The surface this binder covers on the bacterial P-type E1-E2 ATPase is made of exposed strand, neighbouring helices and a connecting loop, with aromatic and aliphatic side chains bordered by aspartates, glutamate and lysines. The binder is a helical, 67-residue minibinder. All structures and binding effects here are computed, not measured.

Target sequence: MNLNIPDYKKIEIDKIVFDLNGTIACDGSLIRGVKAGINSLAADFDIYILTADTFGTAAELLKDLKAELVIIDSSDGSKFKADFIKKLGCKNVIAVGNGNNDALMLKKAELGIAVIGPEGTAAGALREADLISREINDVLAILSKPKRLKATLRK

Starting binder: SEFLRNLRRGVIRWYREAKRGGKELRRRFRRFAEITRLTLEIQAESYDPREVERFIRMLEEFMRDVQ

Here is the predicted structure of the unmutated complex.
């Protein structure tokens, strides 16, 4: 549908937070399709990518992405990710992850999505997520389709 | 802390690149600096308050300088 519907999702959701390794990247590289998918979503969402990687590694990997780099201290990653979601506004945020240290942020966000991905998915992430997807490009596709996203958010 | 020292070194390097770069690179640096300030505020209790305050001041100075 190409009508300009004011909130294909609730007007409160305008942010997406991705974890990097195991979610949108594998073996130090972005998964095929992620760059184009994220850059397409950036027209409608403010996009944040969380990583404990070094600044130089993360900056180079993400240089062509229309997304904001968030460098985290790995020593308190689970709590930090959840606190970051709270600071952005839990009701404004979709969170996407795959690991045990993502479980709390997936629970806190308005919509939490666990990605099974090529590196697997932790049981904590699966337990706390609102949606589970087999691979990241399916997530990117769902997020780009306003009617499907509205149906999901009704849960 | 080692995390803060490493992060600070990276911020300074990107700042230098942003000053030499075009409008897009300066914009990306400003957004990164703004977000880094936010993350330091969230984690402030994990670090020395003076170290955090100094880092935040540096970020604010860099953001103004690359506008």
């Amino acid at each position: 549908m190409n009508l300009n519907i004011p909130d294909y999702k609730k007007i409160e959701i305008d942010k997406i937070v991705f974890d990097l390794n195991g979610t949108i990247a594998c073996d130090g590289s972005l998964i095929r399709g992620v760059k184009a998918g994220i850059n397409s979503l950036a027209a409608d969402f403010d996009i944040y990518i969380l990583t404990a990687d070094t600044f130089g590694t993360a900056a180079e990997l993400l240089k062509d992405l229309k997304a904001e780099l968030v460098i985290i201290d790995s020593s308190d990653g689970s709590k930090f990710k959840a606190d970051f979601i709270k600071k952005l506004g839990c009701k404004n945020v979709i969170a996407v992850g795959n690991g045990n240290n993502d479980a709390l942020m997936l629970k806190k966000a308005e919509l939490g999505i666990a990605v099974i991905g090529p590196e697997g998915t932790a049981a904590g992430a699966l337990r706390e997520a609102d949606l589970i997807s087999r691979e990241i490009n399916d997530v990117l596709a769902i997020l780009s389709k306003p009617k499907r996203l509205k149906a999901t958010l009704r849960k | 802390s080692e995390f803060l020292r490493n992060l600070r070194r990276g911020v300074i390097r990107w700042y230098r690149e942003a000053k030499r770069g075009g409008k897009e690179l300066r914009r990306r640096f400003r957004r990164f600096a703004e977000i880094t300030r936010l993350t330091l505020e969230i984690q402030a209790e994990s670090y020395d308050p003076r170290e955090v305050e100094r880092f935040i001041r540096m970020l604010e100075e860099f953001m103004r300088d690359v506008q």

On the binder's first helix, F3 and L7 rest against target I71, and W14 meets target F55. The second helix runs across the target's strand and onto its F80 and F84. Every edit is to the binder, and each variant is compared with the parent sequence, meaning the best design so far.

Y47K changes a loop tyrosine that hydrogen-bonds to target D73. It is predicted to improve binding and is carried forward. The lysine lies against D73 and forms a salt bridge, so a positive charge probably suits this acidic edge better than a neutral hydroxyl.

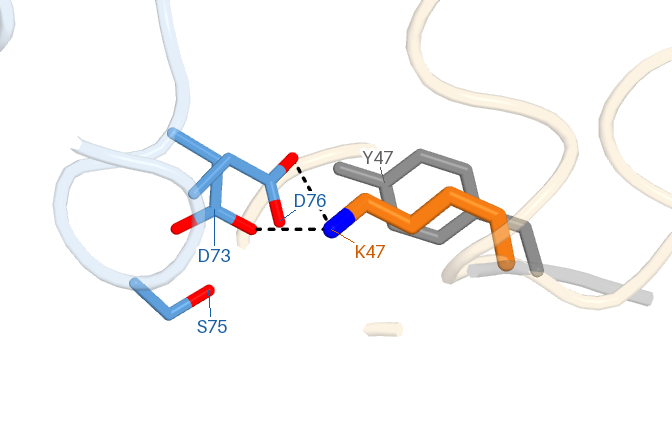
Y47K beside target D73, S75 and D76, with the old side chain gray, the new one orange and target residues blue. Each close-up shows one of several predicted models, with close polar atoms joined by dashes; the description keeps to bonds found in a majority of the models.

I35V removes one carbon from a second-helix residue seated on target Y48, E68 and V70. The edit is predicted to be strongly deleterious and is dropped. The binder can no longer be placed confidently, so there are no contacts to explain why such a small change costs so much in this background.

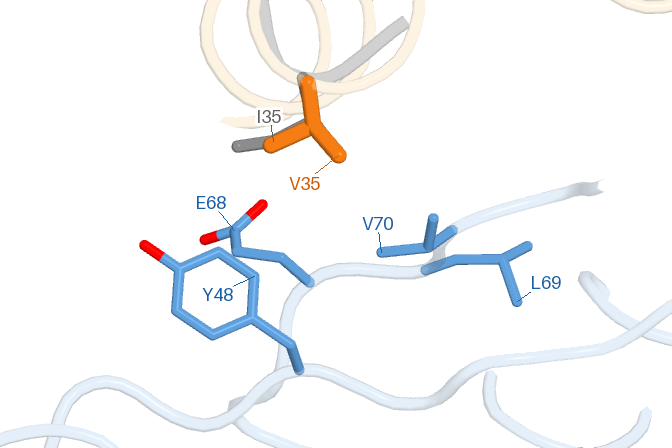
I35V with target Y48, E68, L69 and V70.

S46R replaces a serine at the end of the second helix that hydrogen-bonds to target D76. Binding is predicted to be severely impaired, and serine stays. No reliable pose emerges. Arginine might seem a natural partner for aspartate, but it may be too long for this spot, and target K79 could repel it.

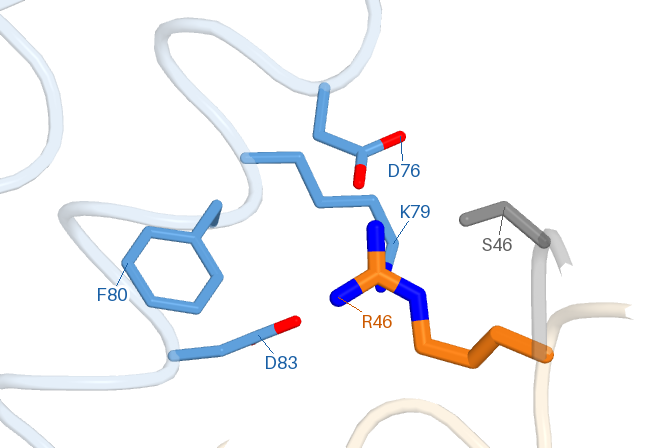
S46R laid onto the parent pose, near target D76, K79, F80 and D83.

G10S adds a side chain to a first-helix position that only grazes target F55. This is predicted to impair binding, so the parent sequence stands. The serine makes fuller contact with F55, which leaves the setback unexplained.

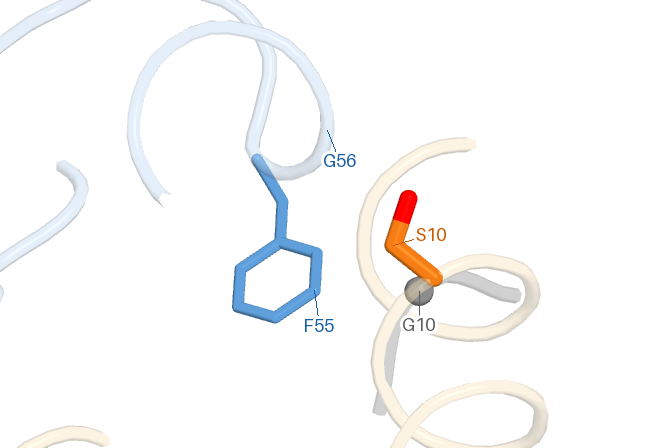
G10S next to target F55 and G56.

T39I alters a second-helix threonine lying against target F80 and F84. It is predicted to be deleterious and is not kept. Isoleucine retains both rings and reaches target V70, while binder L38 picks up target F84. The larger side chain may fit less comfortably despite touching more.

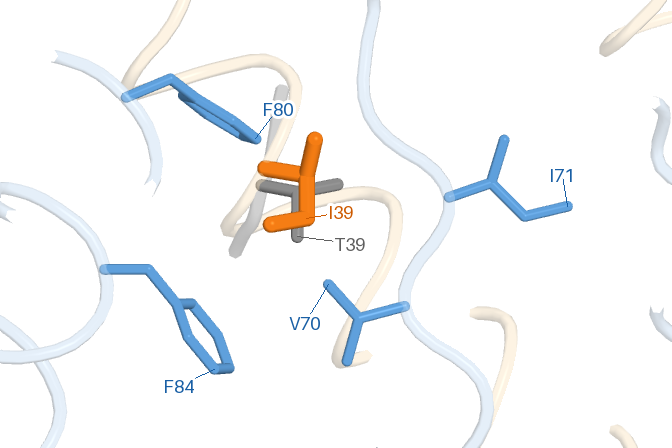
T39I among target V70, I71, F80 and F84.

F3L+E41I+Q43S edits both helices. Binder F3 covers target I71, I72 and D73, binder E41 has no steady partner, and binder Q43 leans on target F80. The combination is predicted to impair binding and is discarded. Neither L3 nor I41 keeps a stable contact, though S43 hydrogen-bonds to target D73 and binder K47 to that residue's backbone. The new polar contacts probably fail to repay the lost packing, but no single edit can be blamed.

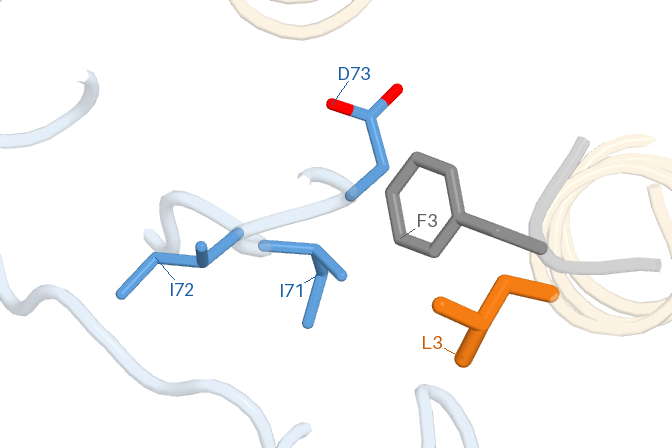
F3L with target I71, I72 and D73.

T39K puts lysine where threonine meets target F80 and F84. A large loss of binding is predicted, and the edit is rejected. The model finds no convincing placement. Like isoleucine, lysine is bigger than threonine, and it probably adds the cost of burying a charge among nonpolar groups.

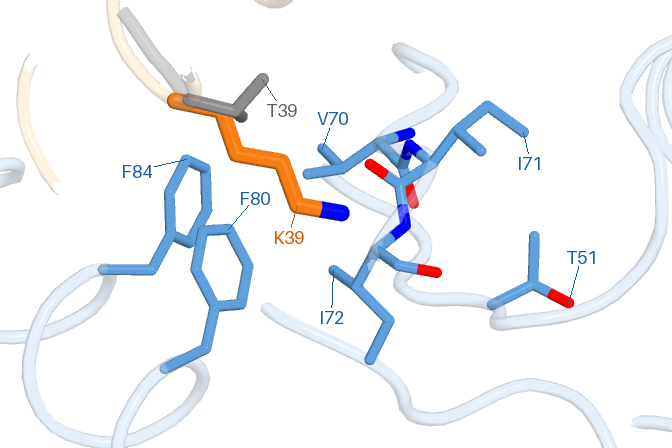
T39K laid onto the parent pose, with target T51, V70, I71, I72, F80 and F84.

F3N swaps the ring over target I71, I72 and D73 for a small amide. It is predicted to be highly deleterious, so phenylalanine remains. The bound arrangement becomes uncertain, suggesting that the first helix relies on a broad nonpolar contact here.

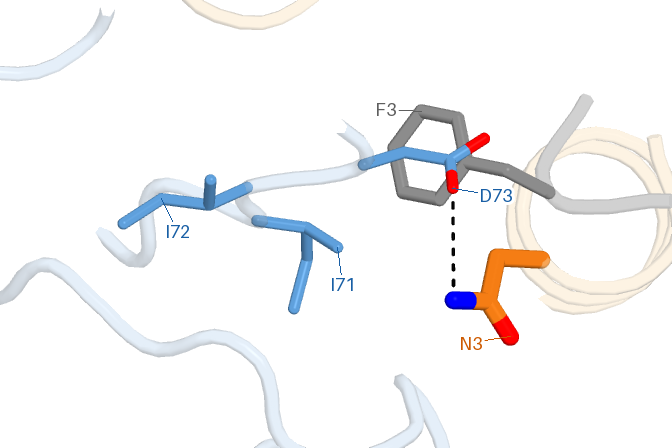
F3N facing target I71, I72 and D73.

T39I+S46K+K47R changes three binder residues that touch, respectively, the target's F80 and F84, its D76 and its D73. Together they are predicted to impair binding greatly, and none is retained. There is no trustworthy pose to inspect. The earlier T39I and S46R results make positions 39 and 46 plausible suspects, while the effect of K47R cannot be separated out.

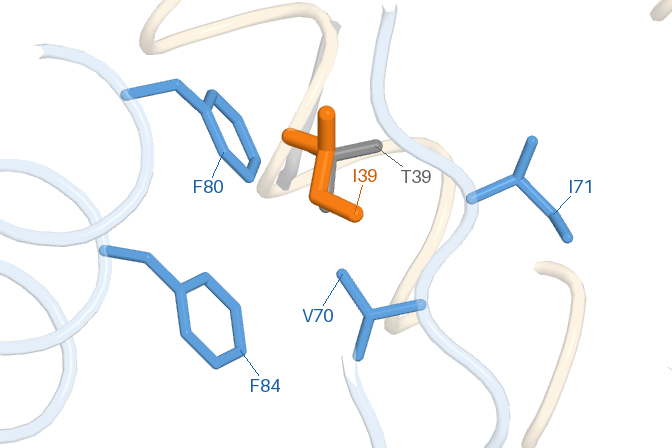
T39I from the triple variant, laid onto the parent pose with target V70, I71, F80 and F84.

L38M replaces a second-helix leucine that, in the parent sequence, touches target K87. The edit is predicted to be beneficial and joins Y47K. Methionine contacts target F84, K87 and L88, and binder E41 gains a salt bridge to K87. A flexible, unbranched chain probably follows this helix face better than leucine does.

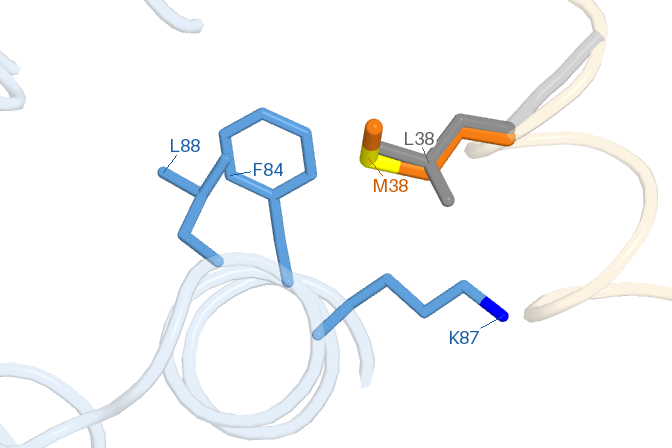
L38M against target F84, K87 and L88.

F3W+I35F+E45D enlarges the residue on target I71, I72 and D73, enlarges the one on target Y48, E68 and V70, and shortens a glutamate with no lasting contact. The set is predicted to be strongly deleterious and is left behind. No dependable complex results. Crowding by either larger ring is plausible, though neither was tried alone.

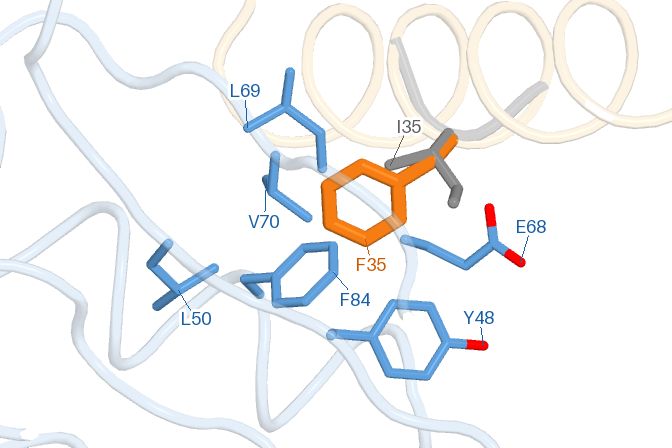
I35F laid onto the parent pose, with target Y48, L50, E68, L69, V70 and F84.

R31K changes a second-helix arginine that rests on target E68 and forms a salt bridge with it. It is predicted to be roughly neutral, and the parent sequence keeps arginine. Lysine still touches E68 but loses the bridge, suggesting that this ion pair contributes little.

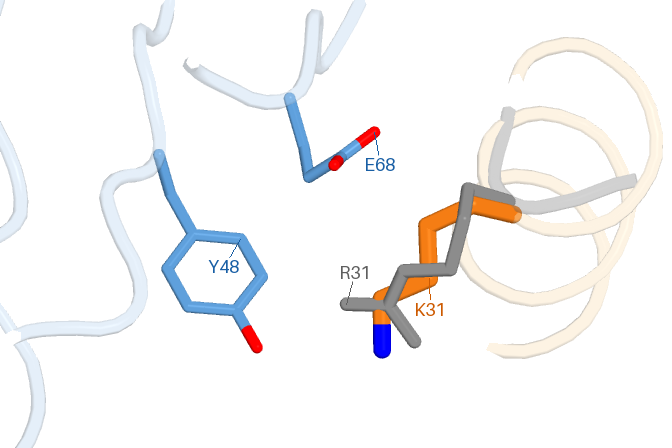
R31K near target Y48 and E68.

F3D puts a carboxylate in place of the ring that spans target I71, I72 and D73. Predicted binding falls sharply, and the edit is set aside. As with asparagine, the binder has no well-defined position. Loss of the ring is the likely shared cause, perhaps compounded here by repulsion from D73.

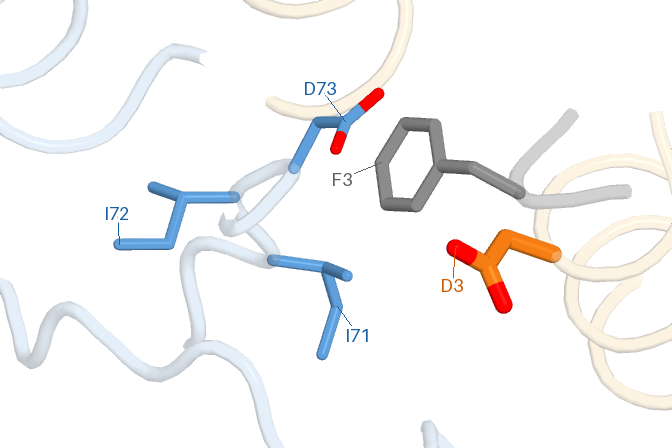
F3D beside target I71, I72 and D73.

Q43M replaces the second-helix glutamine resting on target F80. It is predicted to improve binding and enters the parent sequence. Methionine touches the same ring, which probably prefers a nonpolar thioether to an amide. Other gains may help too: binder R31 hydrogen-bonds to target Y48, binder I35 reaches target F84, and binder E45 forms a salt bridge with target K79.

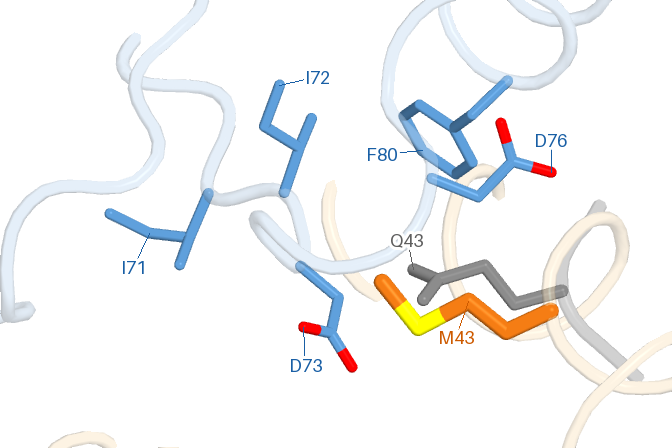
Q43M with target I71, I72, D73, D76 and F80.

W14Y+M38L+K47Y changes the tryptophan on target F55, the methionine now only brushing target F84, K87 and L88, and the lysine paired with target D73. This variant is predicted to impair binding severely and is not adopted. Y14 still meets F55, L38 touches only K87, and Y47 trades the salt bridge for a hydrogen bond. Binder R31 loses its bond to target Y48, although binder E45 no longer sits close to the like-charged target D83. Undoing two earlier gains is the likeliest explanation.

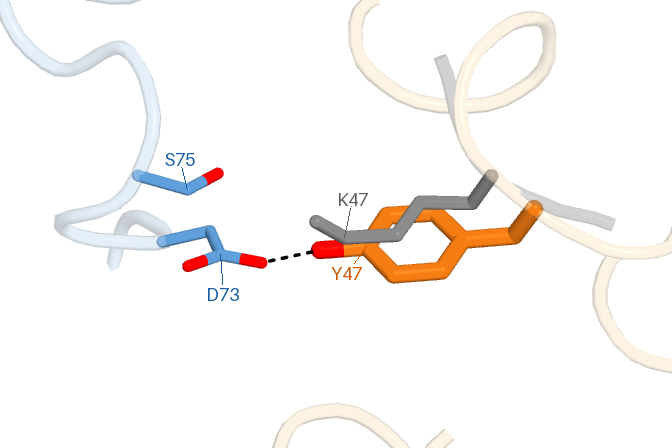
K47Y next to target D73 and S75.

G10S+W14Y+I35V edits the glycine skimming target F55, the tryptophan on that same ring, and the isoleucine on target Y48, E68, V70 and F84. The trio is predicted to be beneficial and is carried forward. S10 and Y14 both lie against F55, and V35 keeps the strand contacts but not F84. Binder M38 settles onto target L88 and binder E41 onto target K87. Meanwhile, binder R28 loses hydrogen bonds to the target backbone at K63 and L65, and binder R31 loses its bond to target Y48.

G10S and I35V were each predicted to be deleterious alone in an earlier parent sequence, so context matters. Perhaps the smaller ring at 14 complements the added serine and lets the binder shift, but no variant isolates this.

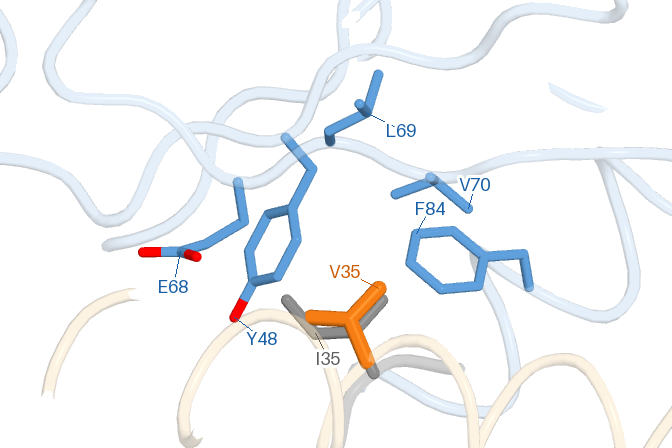
I35V from the triple variant, with target Y48, E68, L69, V70 and F84.

That makes G10S+W14Y+I35V+L38M+Q43M+Y47K the best design overall, with a confidently modelled interface and far better predicted binding than the start.

Final binder: SEFLRNLRRSVIRYYREAKRGGKELRRRFRRFAEVTRMTLEIMAESKDPREVERFIRMLEEFMRDVQ

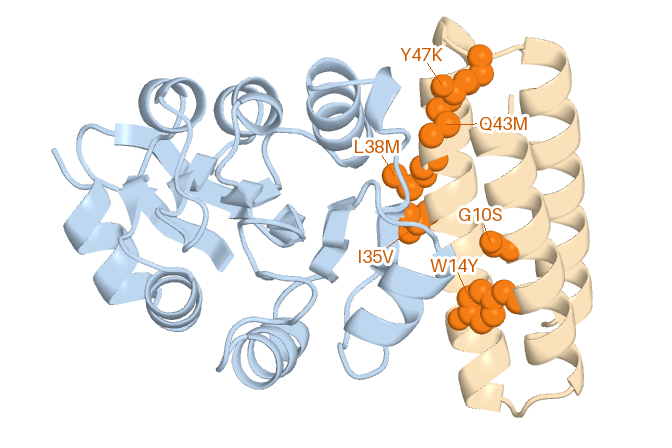
The final complex, with the target pale blue, the binder pale orange and side chains that differ from the start as orange spheres.

Against this target, the predictions favor a nonpolar centre with complementary polar groups at the rim. On the first helix, that means phenylalanine at 3 over target I71 to D73, supported by binder L7, and an aromatic residue at 14 that joins binder F32 on target F55. On the second, they favor a branched aliphatic residue at 35 over the target's strands, compact threonine at 39, and methionines at 38 and 43 along the target helix from F80 to L88. At the rim, binder S46 and K47 suit target D76 and D73, while position 31 accepts arginine or lysine.

The predictions disfavor small polar or acidic residues at 3, isoleucine or lysine at 39, and long basic side chains at 46. Serine at 10 and valine at 35 are favored only as part of the set with tyrosine at 14, so those three are best treated as a unit.